# Substitutions in a minibinder against a bacterial thioredoxin family protein

The target is a thioredoxin family protein from bacteria.

Target sequence: MSSTWSCEAESAVKIQILGTGCAKCQKLAQVAEQAAGELGLAYEMEKVTDPMRMAQMGVMRTPALAVDGVVKLSGRVPEAAELKLLLGAPR

Starting minibinder: SEERRKLARVDRVFGRLEPTVRRKGLNMRLFLLTKRLIRNMIRAGEPSREIVEKFLRYVERIVN

The predicted pose of the binder on its target:
Amino acid sequence: MSSTWSCEAESAVKIQILGTGCAKCQKLAQVAEQAAGELGLAYEMEKVTDPMRMAQMGVMRTPALAVDGVVKLSGRVPEAAELKLLLGAPR
Amino acid sequence: SEERRKLARVDRVFGRLEPTVRRKGLNMRLFLLTKRLIRNMIRAGEPSREIVEKFLRYVERIVN
């Protein structure tokens, strides 16, 4: 099962932080950077503050985190360990 | 309350813009989902009044 993860090692992951830019959104971004850094992931981070774009992506509660355009969590800021599981999972 | 004032403000602005969305054939579903999202953020206590007004100005620019 670990071989699936090695097949993805070179792809940059797009991490999107969706929300108002408030303290929780900034914290989610920090935790996501920590988790990606601990995993050694190549990533790009985008902050999405446009409420129409958030609604179009299916977000109804903020802050939210998406990976490659797919929302993975919303309405909370998890610990880095949980985000490492989300970011290390197959896409 | 501040929450009720924010919600009333959002409802008023979206209500004022809705005829324009319909007349221009813009995406009504997305417009209404955006309203719901902003209302949910307000109920969660997250956006300040200044941020709510920024959201409303943005939506108005897109519609008009």

Nothing here is measured in a lab: structures and effects alike come from computed predictions of the interface.

## F31M

Q: Binder F31, in helix 2, makes no consistent contact with the target. What does methionine do here?

A: Predicted binding is much stronger. M31 reaches target M52, while binder Y58 loses its contact with target P51. In this setting, a flexible side chain may fit against M52 better than a rigid ring. This mutant becomes the reference, the design on which mutants are built and against which they are judged.

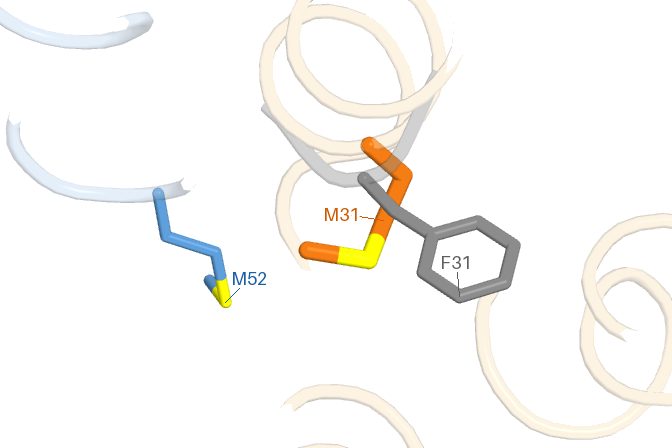
F31M beside target M52, with the old side chain in gray, the new one in orange and the target in blue. Each close-up shows one of several predicted models, with close polar atoms joined by dashes; the description keeps to bonds found in a majority of the models.

## T34W/V59W

Q: Binder T34 in helix 2 rests on target P51 and M52, and binder V59 in helix 3 also meets M52. How do two tryptophans fare?

A: Predicted affinity decreases sharply, and no reliable bound arrangement emerges. The large rings probably crowd this patch, though neither substitution can be blamed individually.

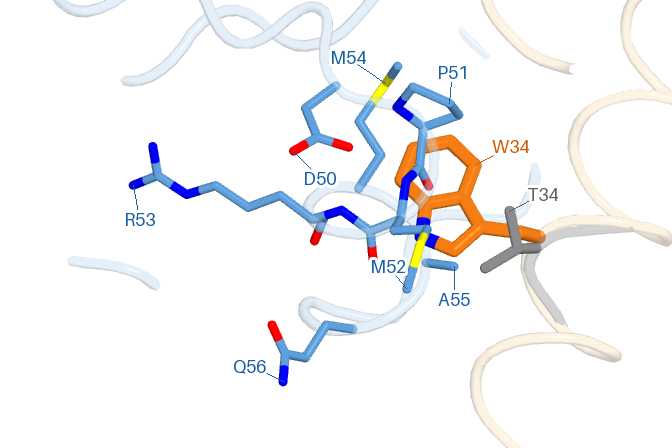
T34W, overlaid on the reference pose, near target P51, M52 and A55.

## L33F

Q: Binder L33, in helix 2, only grazes target A55 and M60. What follows from making it phenylalanine?

A: The substitution is predicted to be highly damaging. F33 brushes the same residues just as lightly, so the contacts do not explain the loss.

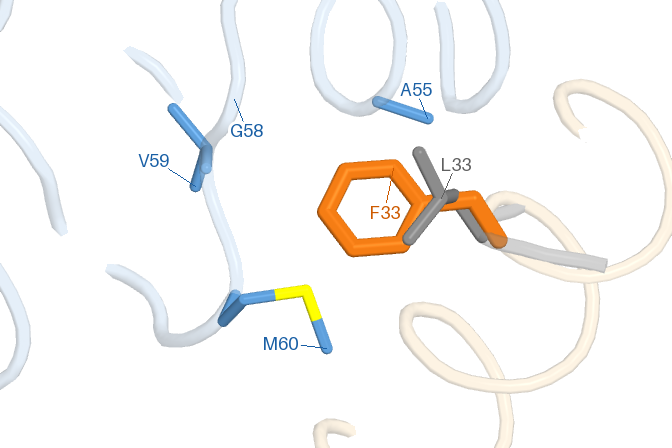
L33F with target A55, G58, V59 and M60.

## M31S/T34F

Q: In binder helix 2, M31 touches target M52, and T34 touches both P51 and M52. What if the first shrinks and the second grows?

A: Predicted binding is far weaker, and the binder's placement becomes uncertain. Serine may be too short to reach M52 and phenylalanine too bulky for its site, but the effects cannot be separated.

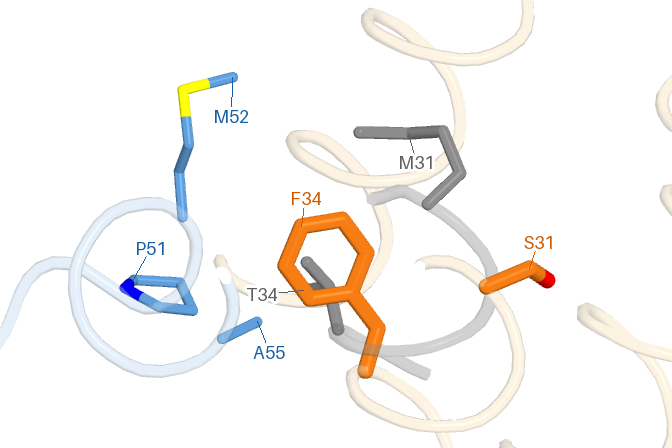
M31S/T34F near target P51, M52 and A55.

## L37P

Q: Binder L37, in helix 2, nestles among target P51, M54, A55, V59 and M60. What is the effect of proline?

A: Predicted affinity falls steeply, leaving no dependable model of the complex. Proline probably fails to fill this hydrophobic hollow, and it may also distort the helix.

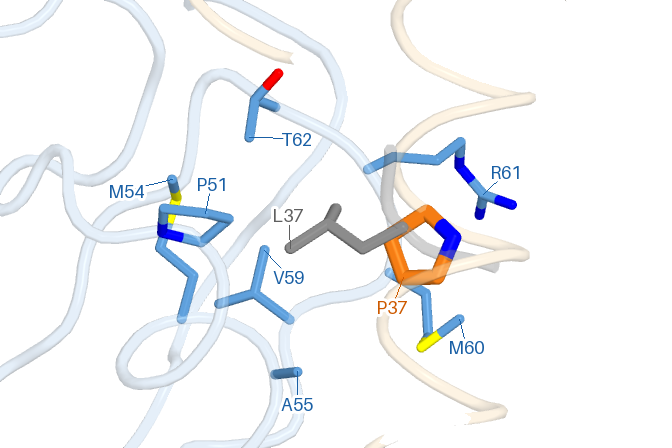
L37P, overlaid on the reference pose, among target P51, M54, A55, V59 and M60.

## I62H

Q: Binder I62, near the end of helix 3, leans on target M52. How does histidine compare?

A: It is predicted to be tolerated, with too little change to replace the reference. H62 still meets M52. Binder I51 gains contact with target T20, and binder Y58 touches target P51 but loses its hydrogen bond to target D50. The M52 contact apparently does not require isoleucine.

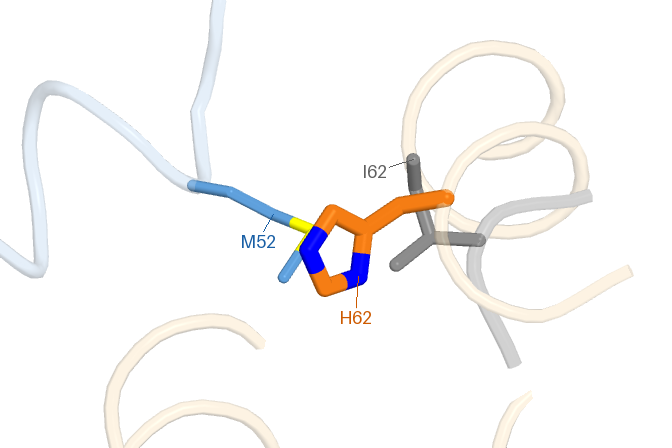
I62H beside target M52.

## L33F/R36Q

Q: In binder helix 2, L33 skims target A55 and M60, while R36 lies against M60. What happens with phenylalanine and glutamine?

A: The mutant has much weaker predicted binding. Both positions keep their contacts, which leaves the cause unclear. L33F is already very damaging alone in the predictions, so this says little about R36Q.

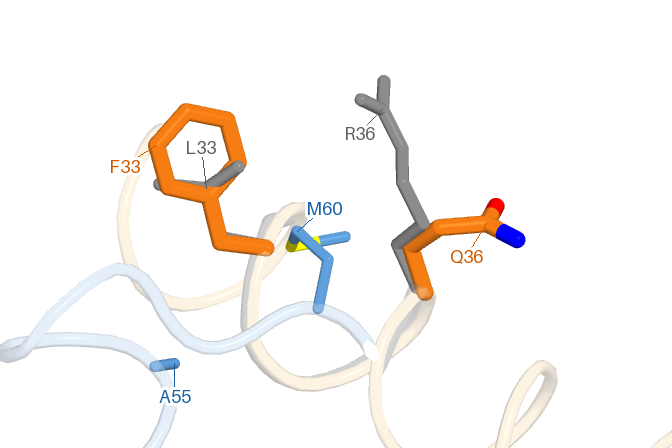
L33F/R36Q with target A55 and M60.

## N40F/E46W

Q: Binder N40 in helix 2 hydrogen-bonds to the backbone of target M60, and binder E46 in the following loop hydrogen-bonds to target T62. What do aromatic replacements do?

A: Together they are predicted to be severely damaging, and the binder cannot be placed with confidence. Losing the polar groups that make these bonds is a plausible cause, as is the added bulk.

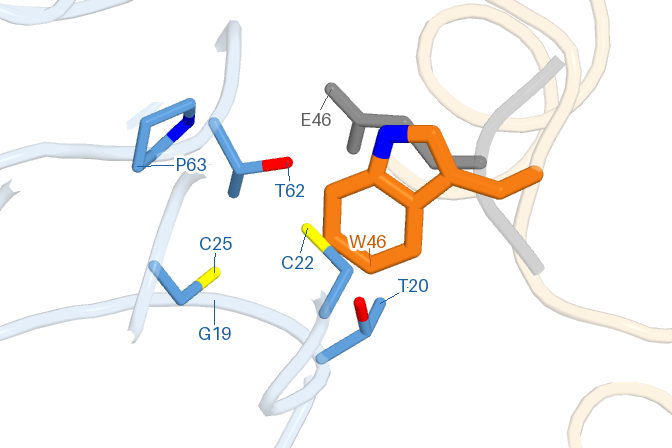
E46W, overlaid on the reference pose, near target T20, T62 and P63.

## M31A/F55P

Q: Binder M31 contacts target M52, and binder F55 in helix 3 covers target T20 and P51. What comes of alanine and proline at these positions?

A: There is a large decrease in predicted affinity. A31 has no stable contact and P55 keeps only P51, which binder M41 now also touches. Lost packing and a proline-strained helix 3 could both contribute.

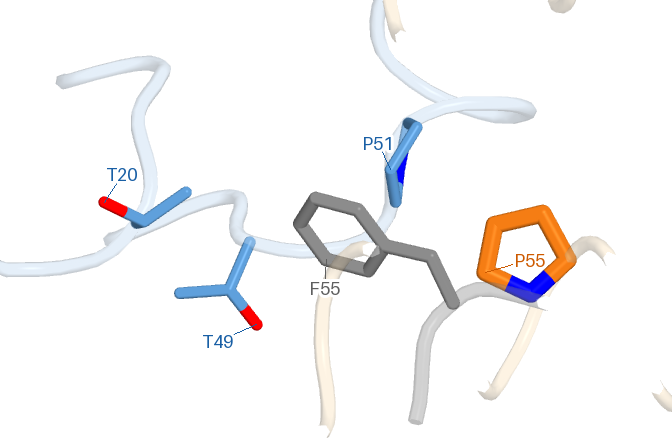
F55P with target T20, T49 and P51.

## N40F/V59Y

Q: Binder N40 hydrogen-bonds to the target's M60 backbone, and binder V59 sits against target M52. How does the design respond to phenylalanine and tyrosine?

A: Predicted binding weakens greatly, with no trustworthy bound structure. Phenylalanine's side chain cannot make the hydrogen bond, which may explain why both N40F mutants suffer, but neither isolates that substitution.

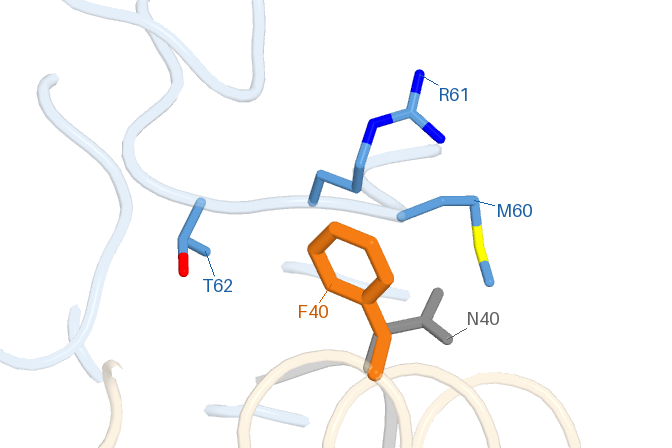
N40F, overlaid on the reference pose, beside target M60, R61 and T62.

## I38Q

Q: Binder I38, in helix 2, presses against target P51. What does glutamine change?

A: This substitution alone is predicted to be very damaging, and the modelled complex becomes unreliable. The nonpolar ring of P51 probably needs a hydrophobic partner, and burying an amide there would cost it its hydrogen bonds to water.

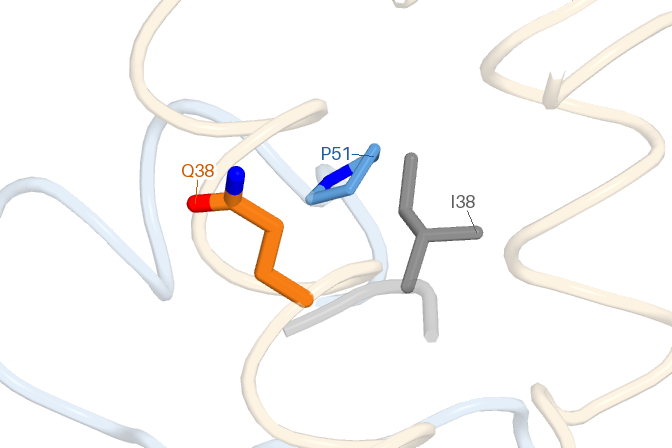
I38Q, overlaid on the reference pose, beside target P51.

## L37E

Q: Binder L37 is surrounded by target P51, M54, A55, V59 and M60. How does glutamate fare in its place?

A: Predicted affinity decreases drastically, and no clear binding position remains. These nonpolar side chains offer nothing to offset a charge. Together with L37P, this suggests that the site depends on leucine's hydrophobic bulk.

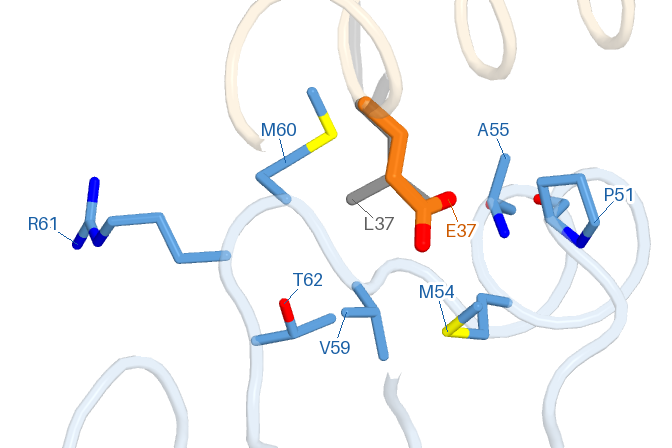
L37E, overlaid on the reference pose, among target P51, M54, A55, V59 and M60.

## I62L

Q: Binder I62 touches target M52. What happens with its isomer, leucine?

A: Predicted binding is essentially unchanged, and the reference keeps I62. L62 preserves the M52 contact, so, as with histidine, exact shape seems to matter little here.

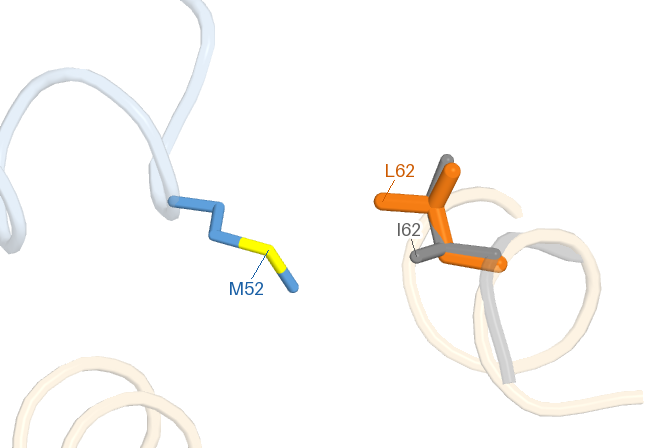
I62L beside target M52.

## L37T/M41Y

Q: In binder helix 2, L37 occupies the hollow lined by target P51, M54, A55, V59 and M60, while M41 rests on target T62. What do threonine and tyrosine bring?

A: The pair is predicted to be strongly damaging, and no convincing complex results. A smaller, more polar residue probably underfills the hollow, in line with the other L37 mutants, although tyrosine may share the blame.

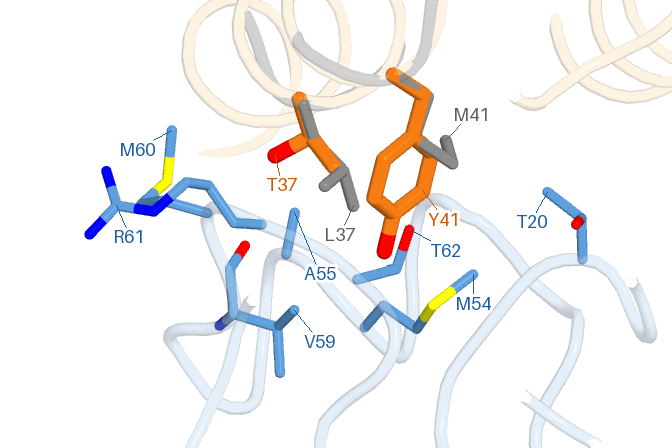
L37T/M41Y, overlaid on the reference pose, near target T20, M54, M60 and T62.

## Y58M/I62K

Q: In binder helix 3, Y58 hydrogen-bonds to target D50 and lies against D50 and M52, while I62 touches M52. What is the result of methionine and lysine?

A: The pair is predicted to be advantageous and joins F31M in the new reference. M58 touches D50 without the hydrogen bond, and K62 forms a salt bridge with D50 while retaining the M52 contact. Lysine plausibly suits this spot because its hydrocarbon stem can meet methionine while its charged tip reaches aspartate. Neither substitution is tested alone, so the gain belongs to the pair.

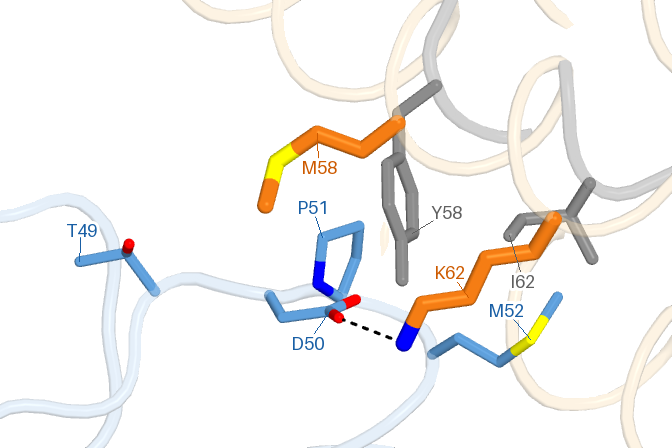
Y58M/I62K with target T49, D50, P51 and M52.

## M31F

Q: Binder M31 still contacts target M52. What does restoring phenylalanine do now?

A: Predicted affinity holds about level, and the reference keeps M31. F31 again lacks a lasting target contact, so the contacts do not explain why methionine's earlier advantage disappears. Perhaps M58 and K62 make the contact from position 31 dispensable.

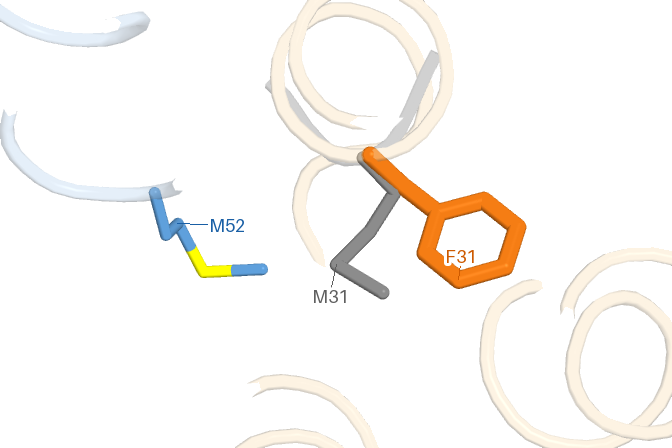
M31F beside target M52.

## F55M

Q: Binder F55, in helix 3, lies over target T20 and P51. How does methionine compare?

A: It is predicted to be tolerated, with no clear gain, and is not carried forward. M55 keeps both contacts. Binder M41 shifts from target T62 to target T20 and M54, and binder I51 also reaches T20. A sizeable nonpolar side chain seems sufficient at position 55, even without a ring.

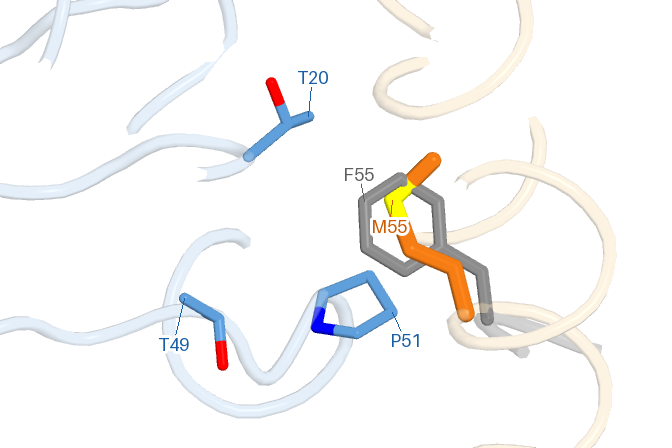
F55M with target T20, T49 and P51.

## L30G

Q: Binder L30, in helix 2, spans target M52, A55 and Q56. What happens when it becomes glycine?

A: Predicted binding is weaker, so the reference stands. G30 makes no regular target contact, and the salt bridge from binder K62 to target D50 disappears, although binder I51 gains target T20. Lost packing is a likely cause, and glycine may also loosen the helix.

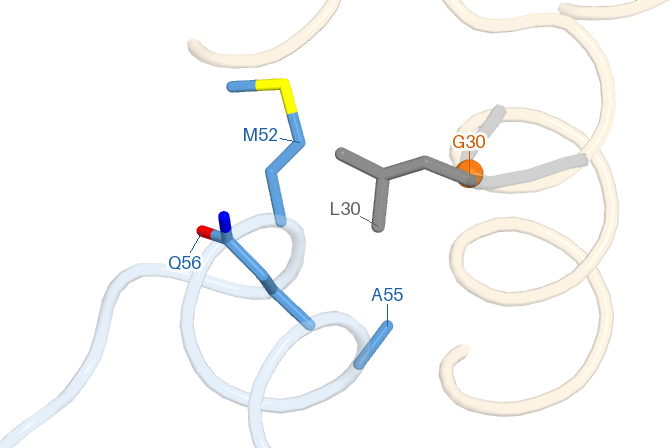
L30G near target M52, A55 and Q56.

## F31M/Y58M/I62K

The best design overall carries F31M/Y58M/I62K. Its interface is modelled with confidence, and its predicted binding is much stronger than that of the starting design.

Final sequence: SEERRKLARVDRVFGRLEPTVRRKGLNMRLMLLTKRLIRNMIRAGEPSREIVEKFLRMVERKVN

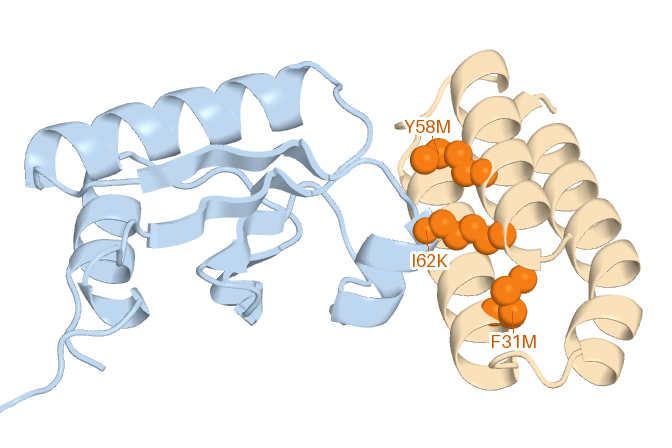
The whole final complex, with the target in pale blue, the binder in pale orange and the side chains of F31M/Y58M/I62K as orange spheres.

## What this target wants from a binder

The predictions favor hydrophobic side chains on binder helix 2, covering the target surface from P51 to M60. Binder L37 sits at the center, I38 meets target P51, and L30 spans target M52, A55 and Q56. Methionine at binder position 31 helps greatly in the starting design, but phenylalanine does about as well once M58 and K62 are present.

Around this patch, the favored design keeps hydrogen bonds from binder N40 to the target's M60 backbone and from binder E46 to target T62, though neither is tested alone. On binder helix 3, the predictions favor phenylalanine or methionine at 55, and M58 together with K62 beside target D50. Position 62 also accepts isoleucine, leucine or histidine alongside Y58.

The predictions argue against proline or charge at binder position 37, glutamine at 38, glycine at 30 and phenylalanine at 33. With less certainty, because the evidence comes from paired substitutions, they also disfavor threonine at 37, proline at 55, and aromatic residues at 34, 40, 41, 46 and 59.